# Redesigning a minibinder against a DUF664 protein

A tryptophan sits in a surface loop of our target, first in a run of aromatic residues that ends at an aspartate. The target is a DUF664 domain-containing protein from Nocardioides zhouii, and its designed partner is a 68-residue minibinder.

Target: MPPPTTDLIRTALLDCVTTSDDLVRDELLGWLDSKRRHVIAQVEAMPAEARRRTHVPSGWTPLGLVRHLTLDVERVWLRGAMAGEPVEIPQGYDGWVAPDGLSDEQVLQDYRDECREASAAVASMPLGQGLAWWFDGERPYSSLREVLLHVLVETTTPRRPPRHLP

Starting binder: MARVRLLKSRKNYRLFEATTPRGDRLYVYVAKRRTPKSGPPAVMYRRAPGATFTPAEIAEIIAEAQRR

Structure prediction before any mutation:
């Protein structure tokens, strides 16, 4: 048996770095999950009539926010841009609207389901992994790390942009 | 059965328009590069304002666009 080589040592060091990145990814997902639960809890604690009413100058409603986090944020960024799964991009501001035909409970459940699927889609990805694809032009983020931070920020401090798509 | 036609070919994607017999339109962006390396090309899609689709219609349109 030949003695260990420089290539074996380099491989062991790369494995160590990869393991550290896995721990950071898992920690970011843990923080994201905490904020996902907080959003759900806040909406569930509201009186039913308040959930579809605007409470801010930007005009979004609490259930509209949940819809946006589901369709524009979790689905597009994690399942679409990172994992390469087929995803729908809502037209205009359609992602900010909780349709009258969906109950409050269904809007919240769709968000829970999306969060589960989005986490599963990236659960084994390295933090440094680039987007599966993006449109032409400058990419808004270069790695899973940046995308997870974006999703975390959107979940904690949402802003409805005027008339622009993500 | 929706009719699928190529609208644009750009550096990173091709854009298809699918039209159902009802006249509902779906726009399908199909990646030119495989990432991940296995499986069908990544896609994102957007419906025309007011268009409605069943999940089966969307899946069939996406599969057809990916085959082109």

Every structure and change in binding here is computed, and none is measured.

That tryptophan is the target's W133, touched by the binder's Y29, A31, A42 and M44. The binder's loop at positions 10 to 12 meets the target's D136, while its fourth strand pairs with the target backbone at V87 and I89. Throughout, residues numbered 80 and above belong to the target, and lower numbers to the binder. Each mutant is built on the baseline, the best design so far, and compared with it.

## N12->S/Y13->R/R47->I

Q: Is N12->S/Y13->R/R47->I affinity-enhancing, affinity-reducing or affinity-neutral?

A: Strongly affinity-reducing, by prediction. In the baseline, N12 hydrogen-bonds to D136, Y13 rests against F135 and D136, and R47 forms a salt bridge with E88. The mutant cannot be placed reliably on the target, and the blame cannot be divided among its substitutions.

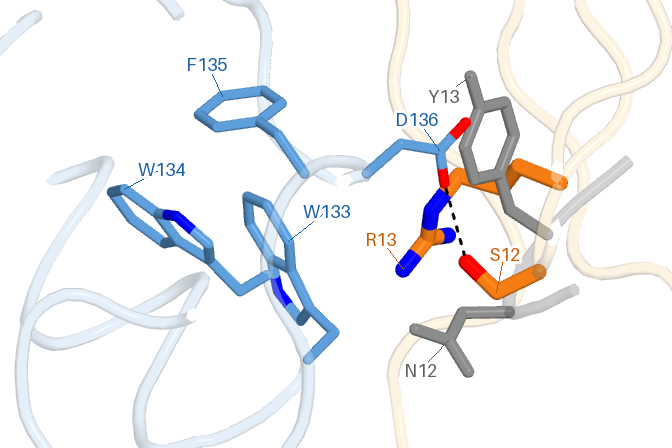
N12->S/Y13->R beside the target's W133, W134, F135 and D136, with old side chains gray, new ones orange and target residues blue. Only one of the repeated predictions is pictured each time, with dashes for its possible hydrogen bonds; the text goes by what most predictions agree on, which may be fewer bonds.

## R10->Y/A42->L/Y45->N

Q: Is R10->Y/A42->L/Y45->N worth making?

A: Probably not; binding is predicted to fall sharply. No trustworthy pose emerges. The mutant gives up the charge that pairs R10 with D136 and the Y45 ring that lies across P86, V87 and E88, and it adds bulk beside G84 and W133. Any of these could matter.

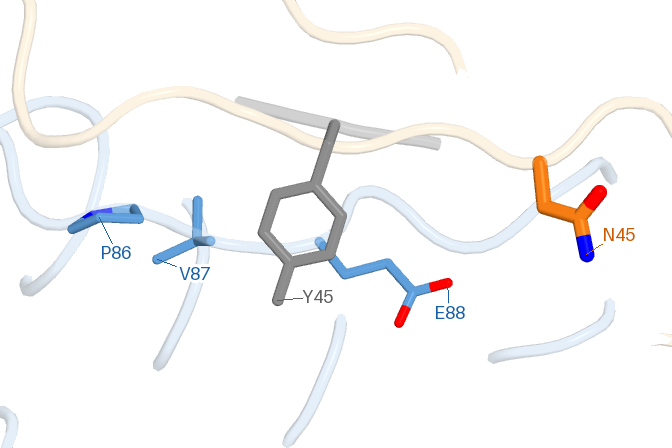
Y45->N, laid onto the baseline's pose, with the target's P86, V87 and E88.

## A31->E

Q: If A31->E were the only difference from the baseline, would binding remain the same?

A: Yes, it is expected to stay about the same. Glutamate touches W133 from the third strand, as alanine does, suggesting room for a longer side chain. Elsewhere, R46 comes near the similarly charged R163. The baseline keeps alanine.

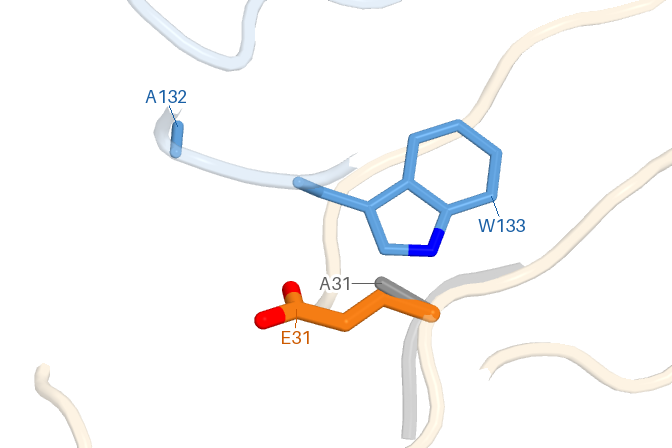
A31->E next to the target's A132 and W133.

## Y13->F/Y29->S/T35->I

Q: Does Y13->F/Y29->S/T35->I weaken or strengthen binding?

A: Neither; predicted binding is steady. F13 keeps D136 and S29 keeps W133, but both lose F135, as does M44. In a binder loop, I35 adds Q129 to the existing contact with A132, while N12 picks up W134. Gains may offset losses, and nothing is carried forward.

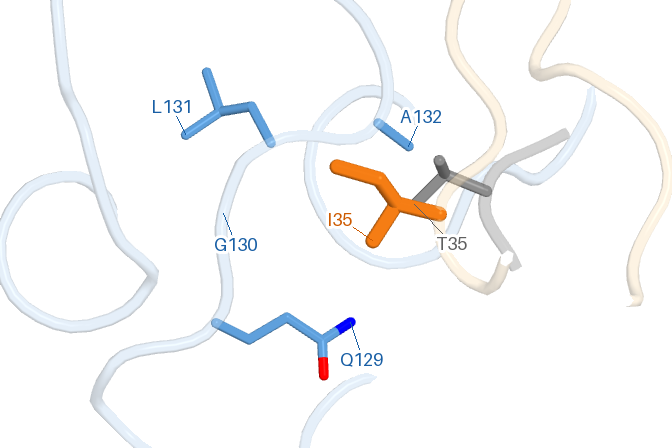
T35->I with the target's Q129, G130, L131 and A132.

## Y13->R/A42->L/R46->F

Q: Would Y13->R/A42->L/R46->F compromise the binder's hold?

A: Yes, the modelled hold is far weaker. R13 gains a salt bridge with D136 and L42 reaches A132, yet K11 and N12 lose their backbone hydrogen bonds to D136, and F46 lacks arginine's contact with I89. A new salt bridge may be poor compensation for disturbing its neighbours.

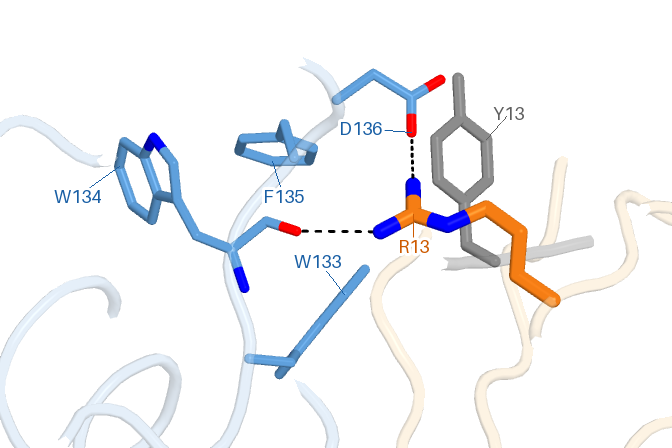
Y13->R among the target's W133, W134, F135 and D136.

## Y13->P/A42->R/R47->Y

Q: How does Y13->P/A42->R/R47->Y alter recognition of the target?

A: Predicted recognition worsens greatly, leaving no dependable pose. Proline could distort the second strand, arginine could crowd the space by G84 and W133, and tyrosine cannot replace the charge facing E88. These remain possibilities only.

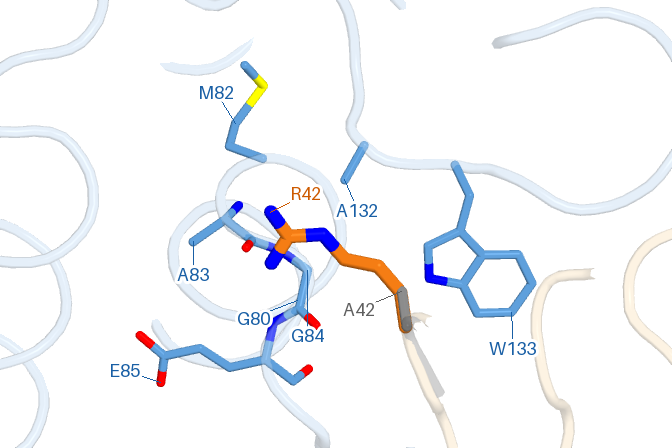
A42->R, laid onto the baseline's pose, near target residues including G84, E85, A132 and W133.

## R47->W

Q: How should R47->W be categorised: enhancing, reducing or neutral for affinity?

A: It greatly reduces computed affinity. This lone substitution on the fourth strand removes the positive partner of E88, and the binder no longer settles convincingly on the target. A large aromatic surface appears to be no substitute for that salt bridge.

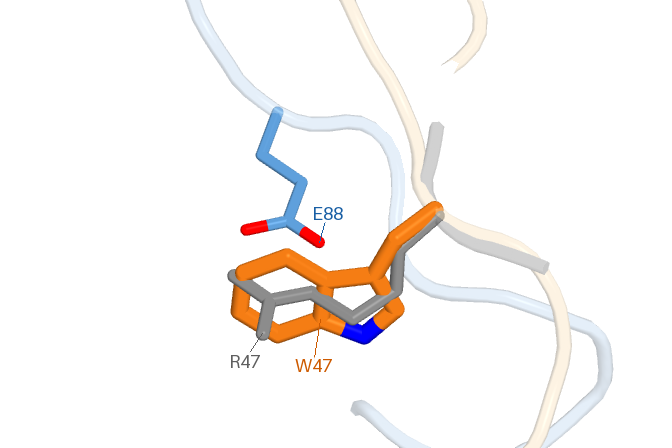
R47->W, laid onto the baseline's pose, beside the target's E88.

## R10->K/R46->K/I62->F

Q: Suppose we try R10->K/R46->K/I62->F. Worth it?

A: Probably not; binding is predicted to fall. The lysines preserve charge but have less reach: K10 only grazes D136, and K46 keeps I89 while losing Q91. F62, on the helix, makes fuller contact with P86, apparently without making up the difference.

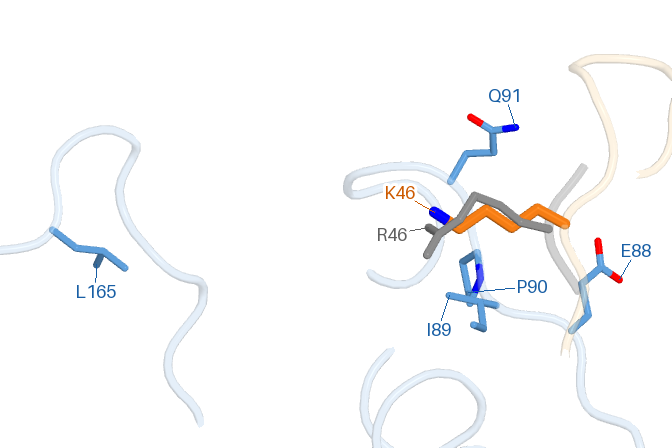
R46->K with the target's E88, I89, P90, Q91 and L165.

## R47->N

Q: With R47->N as the only change, would binding stay the same?

A: No, it is predicted to drop steeply. Short, neutral asparagine hardly reaches E88, and the binder shifts on the target. Since tryptophan also fares badly here, arginine's combination of length and charge probably helps anchor the strand.

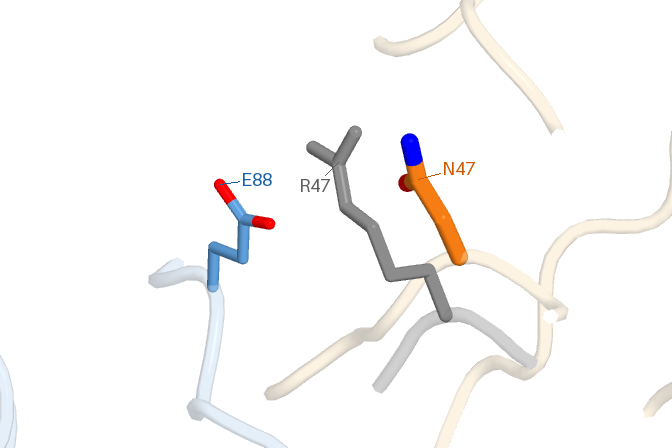
R47->N opposite the target's E88.

## R10->V/K11->R/Y29->R

Q: Does R10->V/K11->R/Y29->R strengthen binding or weaken it?

A: It weakens predicted binding. Positions 10 and 11 let go of D136, and N12 loses its backbone bond to it. R29 still meets W133, but neither it nor Y13 retains F135. New hydrogen bonds from R46 and R47 seem insufficient to cover these losses.

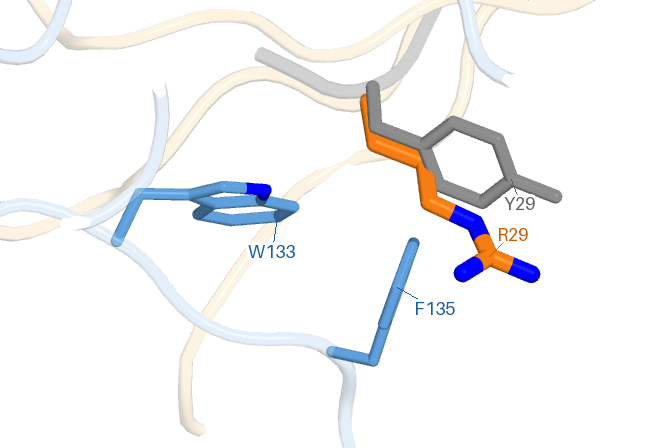
Y29->R beside the target's W133 and F135.

## Y13->Q/Y45->A/R46->Q

Q: Is Y13->Q/Y45->A/R46->Q likely to compromise the grip on the target?

A: Yes, a severe loss is expected. A45 preserves the backbone bonds to V87 and I89 but lacks the ring that covers P86 through E88. Q13 loses D136, and Q46 trades I89 packing for hydrogen bonds to P90 and Q91. Strand pairing alone seems not to be enough.

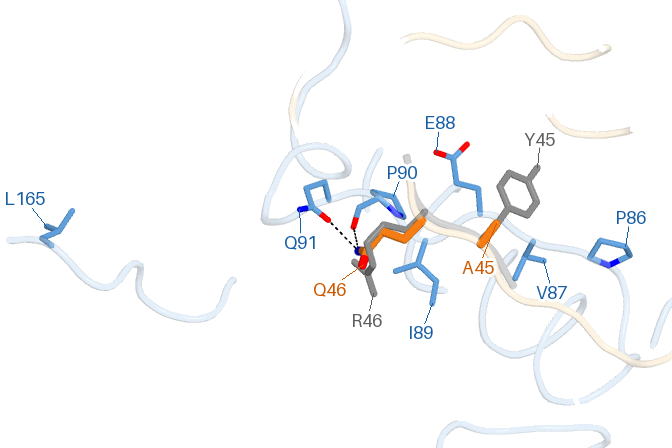
Y45->A/R46->Q along the target's P86 to Q91, with L165.

## N12->T/T35->N/R47->P

Q: What does N12->T/T35->N/R47->P do to recognition?

A: Modelled recognition worsens. T12 stays bonded to D136 and adds the W134 backbone, while N35 only skims A132. P47 touches E88 without a salt bridge, a plausible cause given the other results at this position.

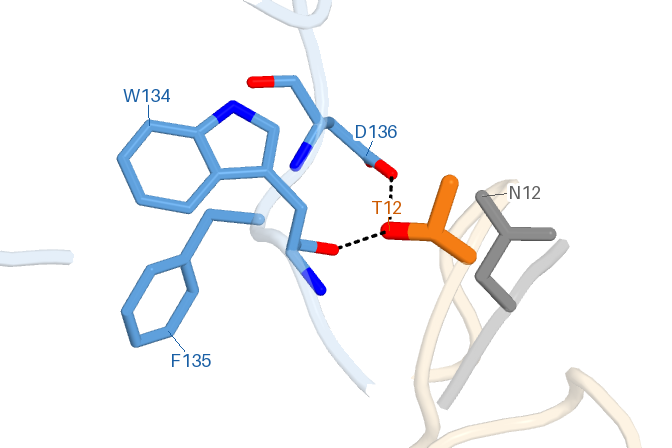
N12->T with the target's W134, F135 and D136.

## R10->K/Y29->F/A42->G

Q: Does R10->K/Y29->F/A42->G count as affinity-enhancing, affinity-reducing or affinity-neutral?

A: Affinity-enhancing, by prediction, and it becomes the baseline. Without its hydroxyl, the ring at 29 keeps F135 and exchanges W133 for P166, a nonpolar setting that may suit phenylalanine. K10 gives up the D136 salt bridge, and G42 only brushes G84 and W133. Those lighter contacts do not explain a gain, and no substitution can take sole credit.

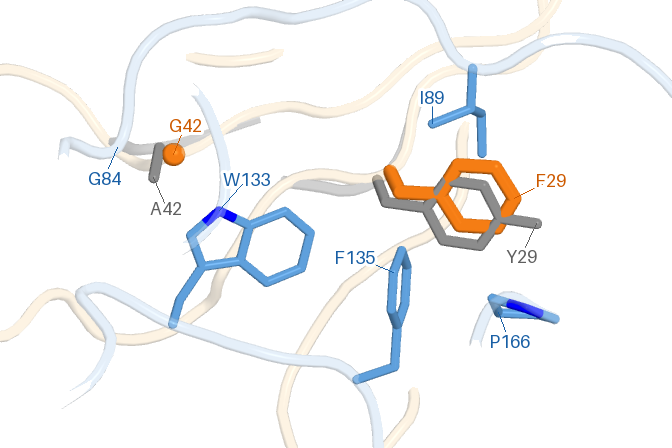
Y29->F/A42->G with the target's G84, I89, W133, F135 and P166.

## P40->R

Q: Would P40->R be worth adding?

A: Probably, yes. A gain in binding is predicted, and R40 joins the baseline. Neither residue makes lasting contact with the target from this loop, although Y13 now touches W133. Replacing proline might relax the loop, but the contacts leave the cause unclear.

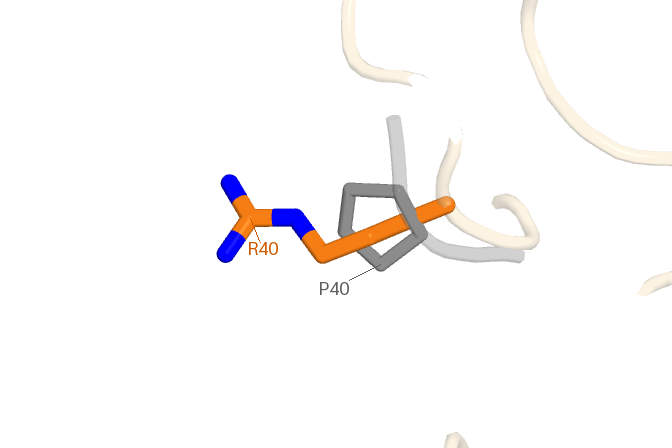
P40->R, with no target residue close enough to be drawn.

## Y13->W

Q: If Y13->W were the sole difference, would binding hold level?

A: No, it is expected to decrease. Tryptophan keeps W133 and F135 but loses D136, and neighbouring N12 loses a hydrogen bond that it makes to the F135 backbone in the baseline. The larger ring may nudge the binder's loop out of position.

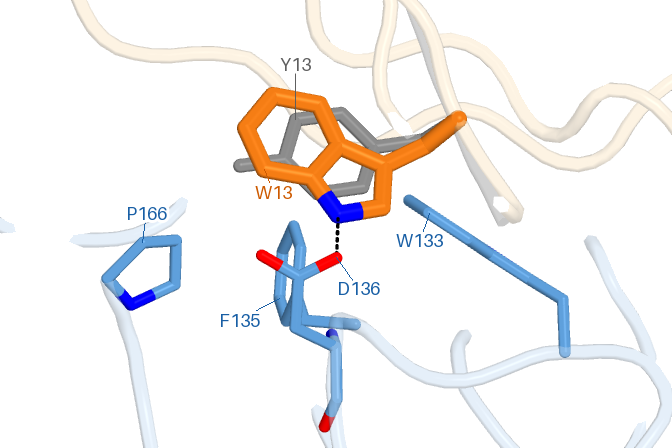
Y13->W among the target's W133, F135, D136 and P166.

## K11->P

Q: Is binding weaker or stronger with K11->P?

A: Neither; computed binding is about level. Proline has no backbone NH to donate, and the hydrogen bond to D136 gives way to packing by both P11 and N12. The exchange looks even, and K11 stays.

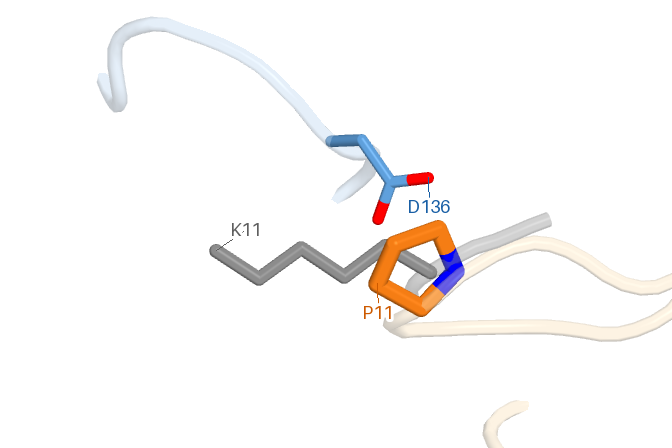
K11->P beside the target's D136.

## K10->E/N12->D/Y13->F

Q: Would K10->E/N12->D/Y13->F put the binder's hold at risk?

A: Yes, the predicted hold loosens greatly. F13 retains W133 and F135 but loses D136, E10 has no stable contact, and the hydrogen bonds from positions 11 and 12 disappear. The added negative charges probably repel D136.

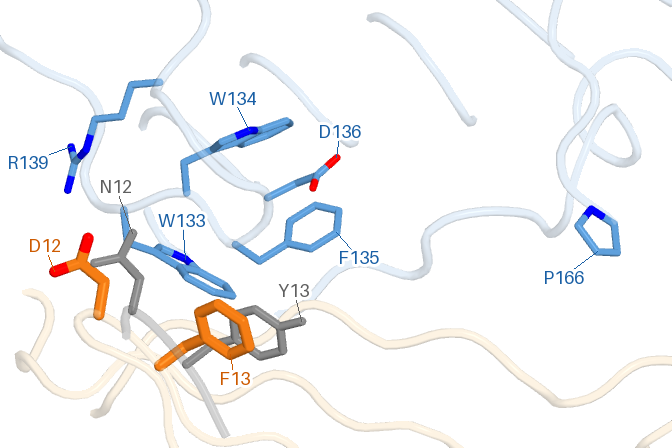
N12->D/Y13->F with the target's W133 to D136, R139 and P166.

## K11->N/N12->Y/A31->L

Q: How does recognition change with K11->N/N12->Y/A31->L?

A: It is predicted to become far worse. N11 disengages, and Y12 leans on D136 and G137 without asparagine's hydrogen bonds. L31 still touches W133, but Y13 no longer does, and M44 loses G80 and V87. The disturbance seems to spread beyond the loop.

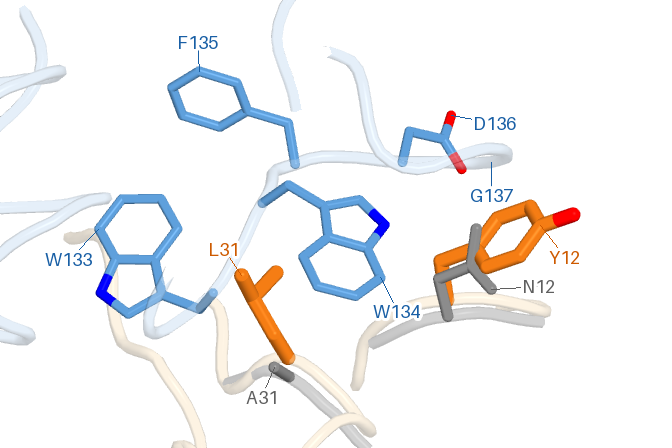
N12->Y/A31->L, with the old binder laid onto the new pose, beside the target's W133 to G137.

## The resulting design

The best design carries R10->K/Y29->F/P40->R/A42->G. It is predicted to bind far better than the start, with a confidently modelled interface.

Final binder: MARVRLLKSKKNYRLFEATTPRGDRLYVFVAKRRTPKSGRPGVMYRRAPGATFTPAEIAEIIAEAQRR

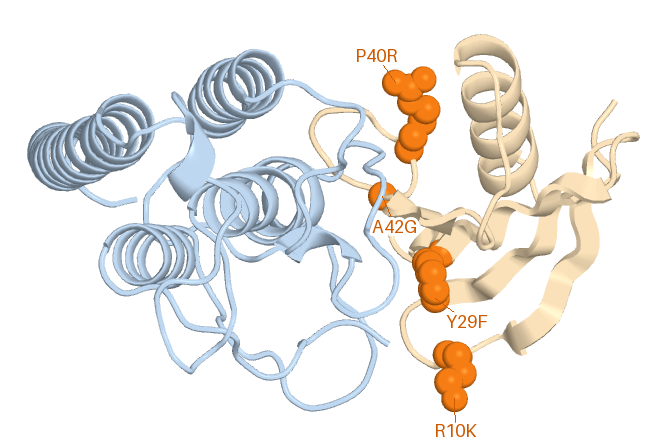
The whole final complex, with the target pale blue, the binder pale orange and the side chains that differ from the start as orange spheres.

## What this target wants

The predictions favor a binder strand that pairs with the target's V87 and I89 through V43 and Y45, supported by its side chains. Hydrophobic M44 reaches from that segment to the aromatic loop, though it is never varied. Y45 covers P86 through E88, and R46 spans I89 and Q91; mutants replacing either fare worse, always alongside other substitutions. The clearest preference is for arginine at 47, facing the target's E88.

At the target's W133 to D136 loop, the predictions favor a small hydrogen-bonding residue at binder position 12 and tyrosine over tryptophan at 13. Phenylalanine at 29, lysine at 10 and glycine at 42 are favored as a set, while arginine at 40 helps without steady contact. Position 11 tolerates proline, and 31 tolerates glutamate.

The changes to avoid, on these predictions, are those that break the E88 salt bridge, strip the ring from position 45, or put negative charge or extra bulk into the binder loop that meets D136.